# Fitting a nanobody to the kinase BtrW

The nanobody covers a mixed surface on BtrW, a serine/threonine-protein kinase from Roseovarius. Helices present acidic side chains around a hydrophobic patch, and neighboring strands and loops complete the site.

Target sequence: MIPDPAGQHLTLHTRASNLAVREVLARTRDWLHACAMPDEACGTVELVLAEALNNIVEHAYPPETPGDIQIALALHPARLVAILSDQGAALPGLCPPDGLLPEHDVARGALPEGGFGWFLIRDLTDRIDYRRAAGCNHLTLEFHRAPL

Starting nanobody: EVQLVESGGGVVQPGGSLRLSCAASGFSFSYRRMHWVRQAPGKGPEWVSSINPSGDNTLYADSVKGRFTISRDNSKNTLYLQMNSLRPEDTALYYCARTGFYYDGGRVTGVYFDYSSQGTLVTVSS

Computed backbone of the complex, before any changes:
Amino acid sequence: MIPDPAGQHLTLHTRASNLAVREVLARTRDWLHACAMPDEACGTVELVLAEALNNIVEHAYPPETPGDIQIALALHPARLVAILSDQGAALPGLCPPDGLLPEHDVARGALPEGGFGWFLIRDLTDRIDYRRAAGCNHLTLEFHRAPL
Amino acid sequence: EVQLVESGGGVVQPGGSLRLSCAASGFSFSYRRMHWVRQAPGKGPEWVSSINPSGDNTLYADSVKGRFTISRDNSKNTLYLQMNSLRPEDTALYYCARTGFYYDGGRVTGVYFDYSSQGTLVTVSS
Repeated sequence: MIPDPAGQHLTLHTRASNLAVREVLARTRDWLHACAMPDEACGTVELVLAEALNNIVEHAYPPETPGDIQIALALHPARLVAILSDQGAALPGLCPPDGLLPEHDVARGALPEGGFGWFLIRDLTDRIDYRRAAGCNHLTLEFHRAPL
Repeated sequence: EVQLVESGGGVVQPGGSLRLSCAASGFSFSYRRMHWVRQAPGKGPEWVSSINPSGDNTLYADSVKGRFTISRDNSKNTLYLQMNSLRPEDTALYYCARTGFYYDGGRVTGVYFDYSSQGTLVTVSS
């Protein structure tokens, strides 16, 4: 995504740990509120980022040697773009798991076991993209934003 | 107090068309992916279509591809389903829905429709 020159930006660096992720999410939440994002939209962004960051914590680095995560947020007139970067292990198959569309009564747990986090990420974003390059993972998450 | 209120159902002959509307209130509609779901008599719910918040990415069940078109107008908080070339097997209660998620230990463990409209009956018969 190309940054909008009128947009606001936040870049955060953190360890791939549960405590550090919670702090990043809190700082992100405060920044989104300061940018006048509606409360429900802030909550949606926080939920998606929590799932995505937790995936990195759980799968990208060995537990004994956690690495770093960079979170770059860019607020544009019509979208919010988040890019999560790490130097950990690539996603299996070099792509995010497919989001499953409900074909049956999803209220009764008809979806396959596993993949609900990725379903949430796909369901609550406008677009996702994953790229592995030069030993780094880059996950791009695009959220719709109503014009101001 | 999220509300989803649909309209536009009715009786139509095979090959006919209907347009369903779903008016949303009580949440930030323009930030949410929206879904159409149908339930034929004696069957479970069947997902029909979804549309991303921007409205430029649409998905359809194979059974309706090429005949149904989902769209949205974020300025009116309204979701639409244009149904063309209707068939008797399209007879169902149609409702719009939003997904919610179950959590355990801070991780997502399940998916459901946390809000849905009451449904509008579409009957396709000669």

Every structure here, and every gain, loss or tie, is a computed estimate rather than a measurement. Numbering is sequential along each chain and follows no antibody scheme. Each variant is made from the current lead, initially the starting nanobody, and compared with it.

## CDR3 and the helical glutamates

Q: Is R107Y, in the binder's CDR3, a gain or a loss for binding?

A: A large predicted loss. R107 forms salt bridges with target E51 and E58, rests against N54 and hydrogen-bonds to N55. The variant has no reliable pose, plausibly because neutral tyrosine cannot pair with the two acids as arginine does.

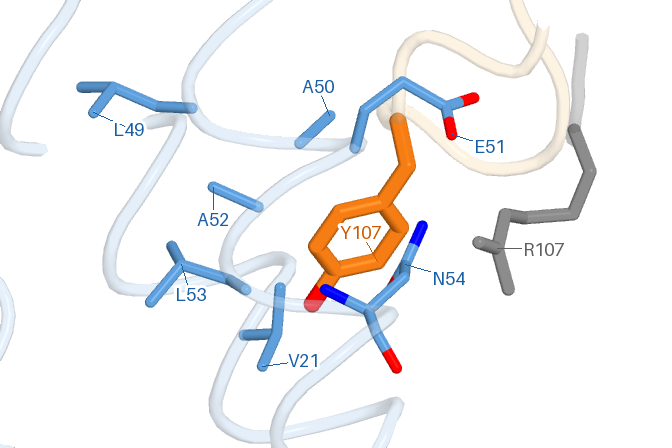
R107Y is overlaid on the earlier pose near target E51 and N54, with the old side chain gray, the new one orange and target residues blue. Only one of the repeated predictions is pictured each time, with dashes for its possible hydrogen bonds; the discussion ignores those that don't recur across predictions.

Q: What happens to binding when the binder carries R98S?

A: Predicted binding deteriorates sharply. R98, at the base of CDR3, forms a salt bridge with target E40. Serine has neither its reach nor its charge, which may explain why no convincing complex emerges.

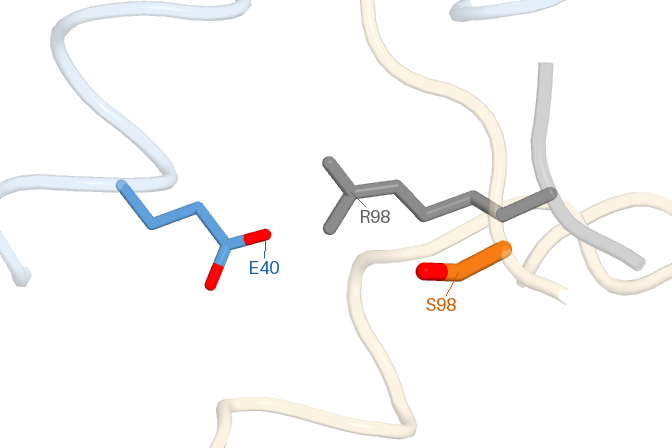
R98S is shown with target E40.

Q: What is the expected effect of R107H?

A: It is expected to diminish binding greatly, and the pose is uncertain. Histidine is shorter than arginine and mostly uncharged at neutral pH, so it probably cannot bridge target E51 and E58.

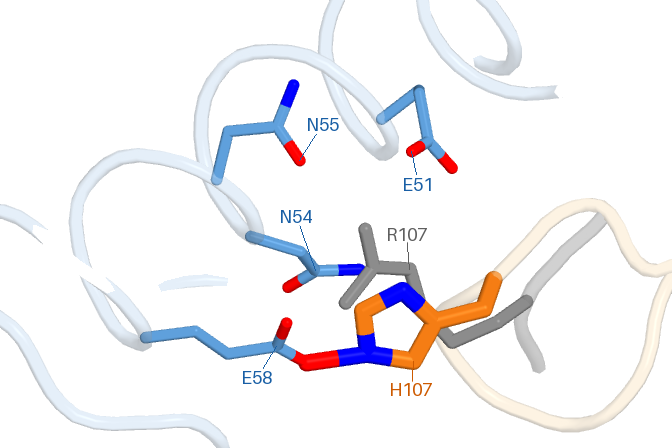
R107H is shown with target E51, N54, N55 and E58.

## Contacts across the three loops

Q: Is P53A with R107G an improvement over the current lead?

A: No, it is predicted to be a long step backward, with no dependable pose. In the lead, P53 of CDR2 lies against target D126 and H144. Glycine removes the charged side chain at binder position 107, which could be explanation enough, but the two effects cannot be separated.

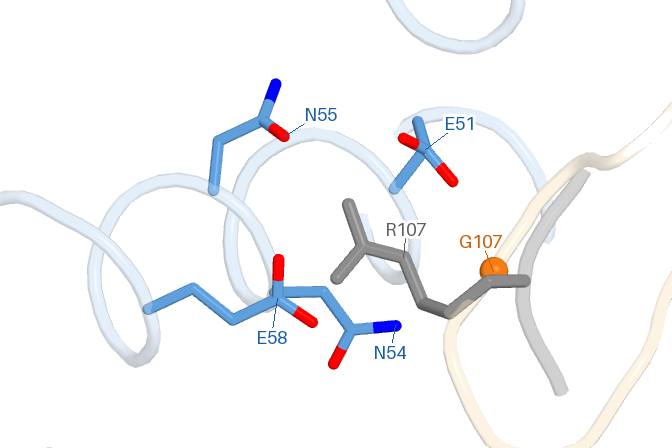
R107G is shown with target E51, N54, N55 and E58.

Q: How do S30G and V111P together affect affinity?

A: Predicted affinity decreases, and the binder's placement is uncertain. S30 in CDR1 only grazes target H144 and A146, while V111 in CDR3 nestles against target L111, F116 and F119. Glycine may loosen one loop, or proline may distort the other.

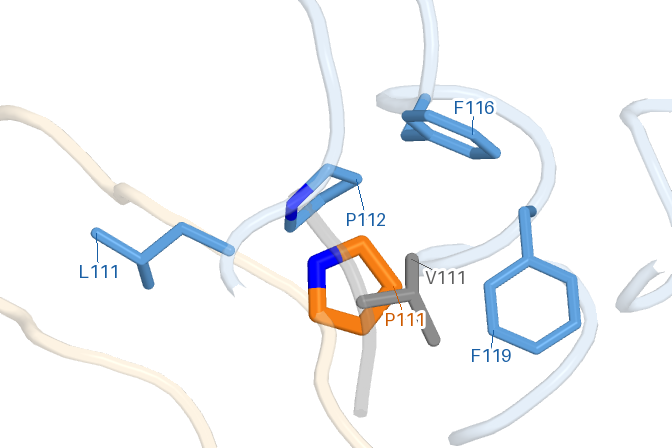
V111P is shown with target L111, P112, F116 and F119.

Q: How does D56G with R107T compare with the current lead?

A: It falls far short in predicted affinity and lacks a trustworthy pose. D56 in CDR2 pairs with target R127, so these changes remove salt-bridging groups from two loops. Either loss could contribute.

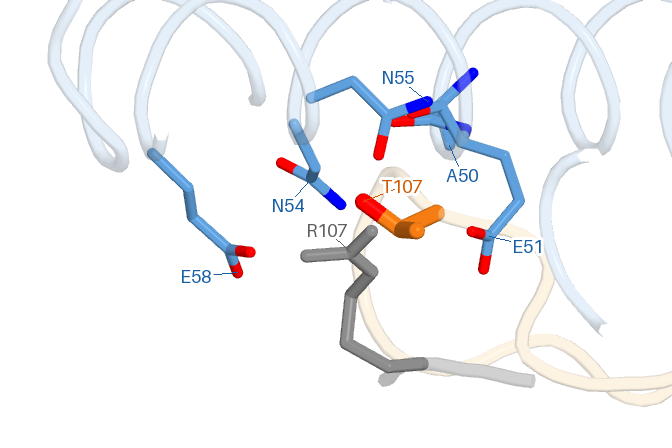
R107T is overlaid on the earlier pose near target E51, N54, N55 and E58.

Q: Is R32G with R107W a gain or a loss?

A: A heavy predicted loss, with no clear binding arrangement. In the lead, R32 of CDR1 pairs with target E40 and leans on L124. Glycine can do neither, and tryptophan's bulk seems no substitute for charge, though each change's share is unknown.

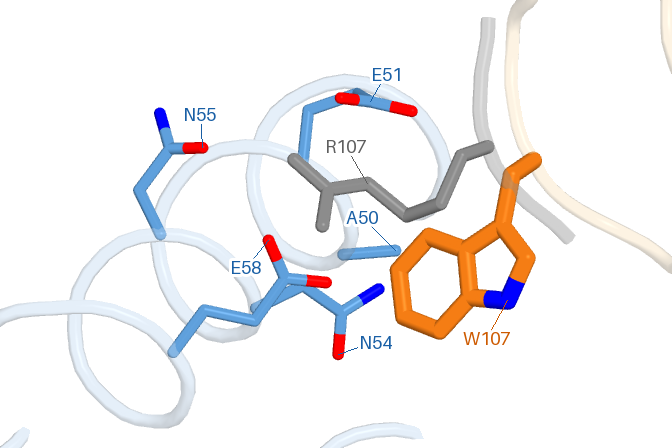
R107W is overlaid on the earlier pose near target E51, N54, N55 and E58.

Q: What happens when the binder carries Y31G and Y103K?

A: Modelled binding deteriorates severely, and the pose is unreliable. Y31 in CDR1 sits against target A41, H144, R145 and A146, while Y103 in CDR3 covers target L47 and L120. Losing the rings may hurt, as may putting a charge beside leucines.

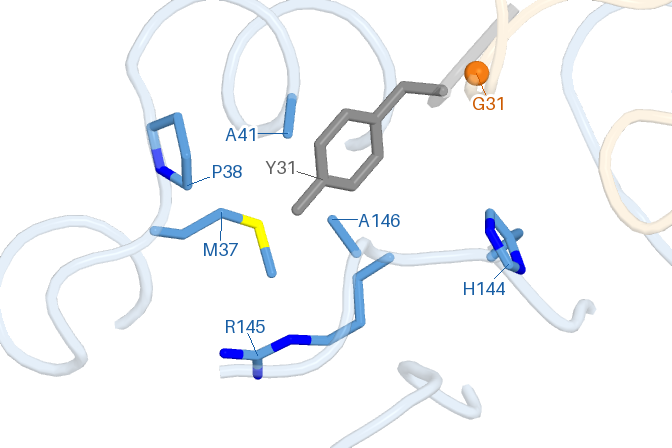
Y31G is shown with target A41, H144, R145 and A146.

## CDR1, CDR2 and the target's strands

Q: What is the expected effect of Y31F?

A: It is expected to enhance binding, and this variant becomes the current lead. The ring still meets target A41, H144, R145 and A146, but the hydrogen bond to the A146 backbone goes. Binder S28 also loses its packing against target E40, and binder S54 its hydrogen bond to target H144. Lost contacts do not explain a gain, but perhaps burying the hydroxyl costs more than its bond repays.

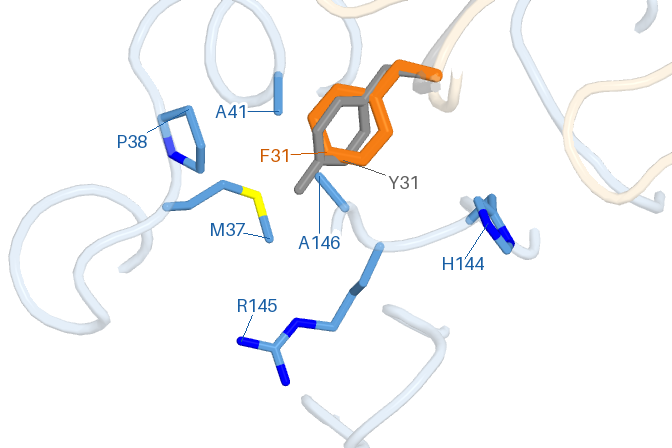
Y31F is shown with target A41, H144, R145 and A146.

Q: Is D56M an improvement over the current lead?

A: No, it is a major predicted setback, with no settled pose. Methionine would relieve the like-charge encounter between binder D56 and target D126, but it forfeits the salt bridge to target R127, which appears to matter more.

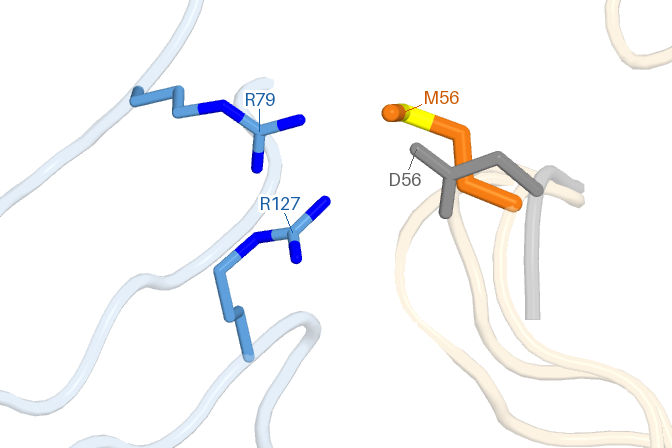
D56M is overlaid on the earlier pose near target R79 and R127.

Q: How does F31W affect affinity?

A: Computed affinity decreases. The larger ring keeps target A41, H144 and R145, leaves A146, and reaches M37, V45 and F143. The wider contact does not explain the decline, though fitting the extra bulk may introduce strain.

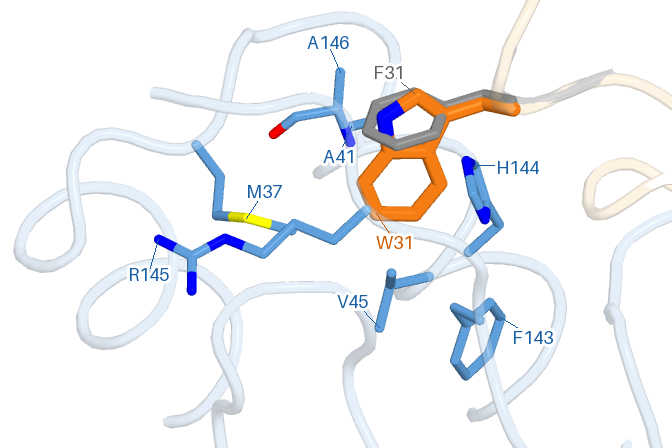
F31W is shown with target M37, A41, V45, F143 and H144.

## The flanks of CDR3

Q: How does Y112W compare with the current lead?

A: It outperforms the lead in predicted affinity and is carried forward. Neither ring holds a steady contact with the target, although binder S54 regains its hydrogen bond to target H144. The benefit may be indirect, perhaps through the shape of CDR3.

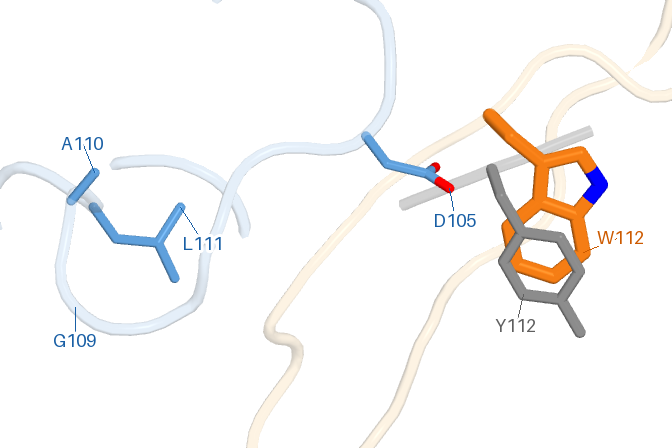
Y112W is shown with target D105, G109, A110 and L111.

Q: Is T99V a gain or a loss?

A: Seemingly neither: the prediction is a wash, and T99 stays. The similarly shaped valine still touches target F119 and D123 but cannot hydrogen-bond to D123. Binder R33 also loses its bonds to the target backbone at R122, D123 and T125. New packing may compensate, as binder F101 and V108 reach target L47, and binder V111 reaches target L111.

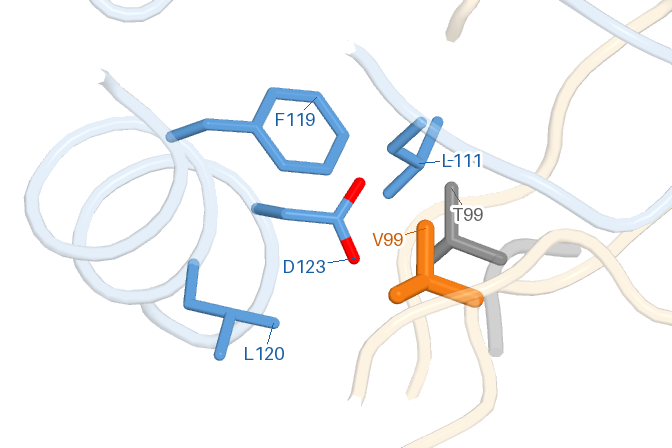
T99V is shown with target L111, F119, L120 and D123.

Q: What happens when the binder carries F113W and Y115R?

A: Predicted binding improves, and both changes join the current lead. F113 rests on target P102, whereas W113 only brushes target L101. Binder position 115 has no lasting target contact before or after. Elsewhere, binder R32 regains its packing against target L124, and binder R98 its salt bridge with target E40. The loops may sit better, but neither change can be credited alone.

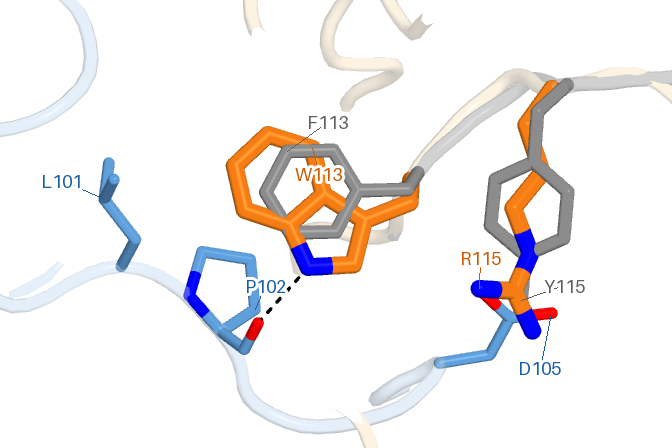
F113W and Y115R are shown with target L101, P102 and D105.

## Around target L124, D126 and E40

Q: What is the expected effect of R32S with W112Y?

A: The pair is expected to diminish binding greatly, leaving no credible pose. Serine is probably too short to reach target L124 as R32 does. Binder W112 only skims target V106, but reverting it undoes an earlier gain, so both changes may contribute.

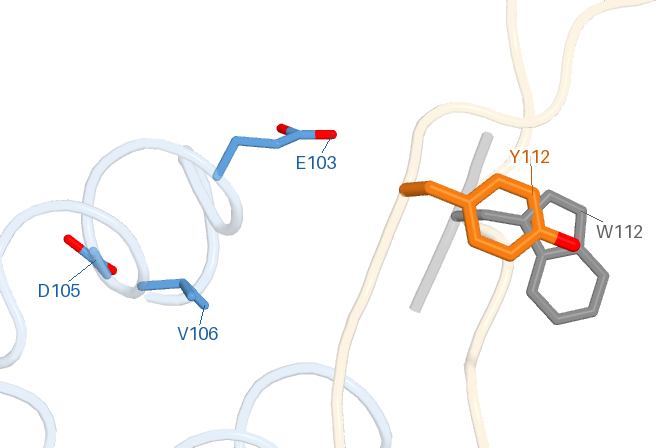
W112Y is shown with target E103, D105 and V106.

Q: Is P53K an improvement over the current lead?

A: No, it is a large step backward in predicted binding. Lysine gains a salt bridge and a backbone hydrogen bond to target D126, and trades contact with target H144 for T125. However, binder N52 loses its bond to the D126 backbone, and binder S54 its bonds to D126. Rigid proline probably holds CDR2 in shape for that network.

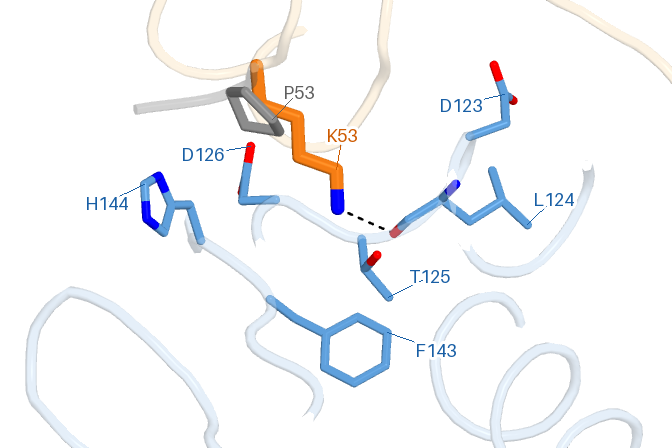
P53K is shown with target T125, D126 and H144.

Q: How does S28T affect affinity?

A: There is no discernible effect on predicted affinity, so S28 stays in CDR1. Threonine also carries a hydroxyl and keeps the backbone and side-chain hydrogen bonds to target E40, although binder R32 slips off target L124.

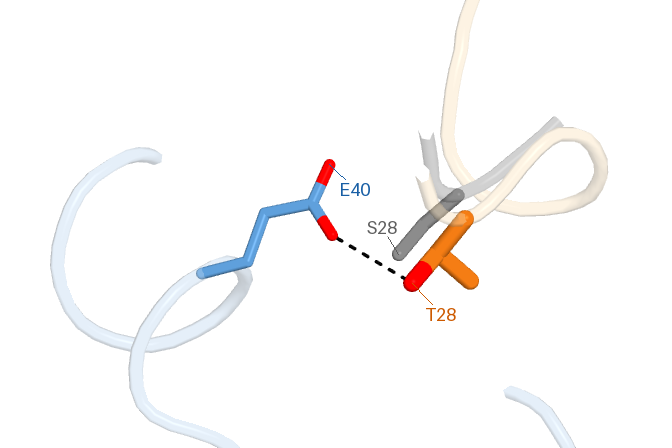
S28T is shown with target E40.

## The whole interface

The best design carries Y31F, Y112W, F113W and Y115R. It is predicted to bind far better than the starting nanobody, and its interface is modelled with confidence.

Final nanobody: EVQLVESGGGVVQPGGSLRLSCAASGFSFSFRRMHWVRQAPGKGPEWVSSINPSGDNTLYADSVKGRFTISRDNSKNTLYLQMNSLRPEDTALYYCARTGFYYDGGRVTGVWWDRSSQGTLVTVSS

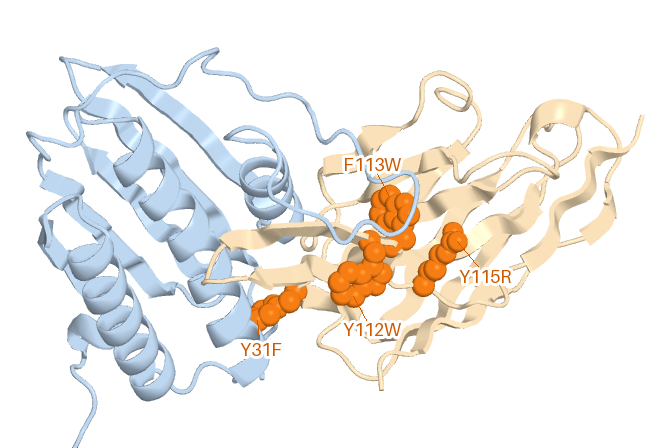
The final complex shows the target in pale blue and the binder in pale orange, with side chains that differ from the start as orange spheres.

The predictions favor complementary charges around a hydrophobic center. Binder R107 pairs with target E51 and E58, binder R98 with target E40, and binder D56 with target R127. Binder F101, Y103, V108 and V111 cover the nonpolar patch formed by target L47, F116, F119, L120 and L124, with binder R32 also resting on L124. Support for this patch comes from modelled contacts and paired changes only.

On the binder, the predictions also favor phenylalanine at 31 and proline at 53, flanked by the hydrogen-bonding N52 and S54. W112 and the W113 and R115 pair help despite little direct contact. Serine or threonine serves at 28, and threonine or valine at 99.

The changes to avoid, according to these predictions, are removing the charge at binder position 56, 98 or 107, enlarging 31 to tryptophan, and adding a salt bridge at 53 at the expense of CDR2's hydrogen bonds.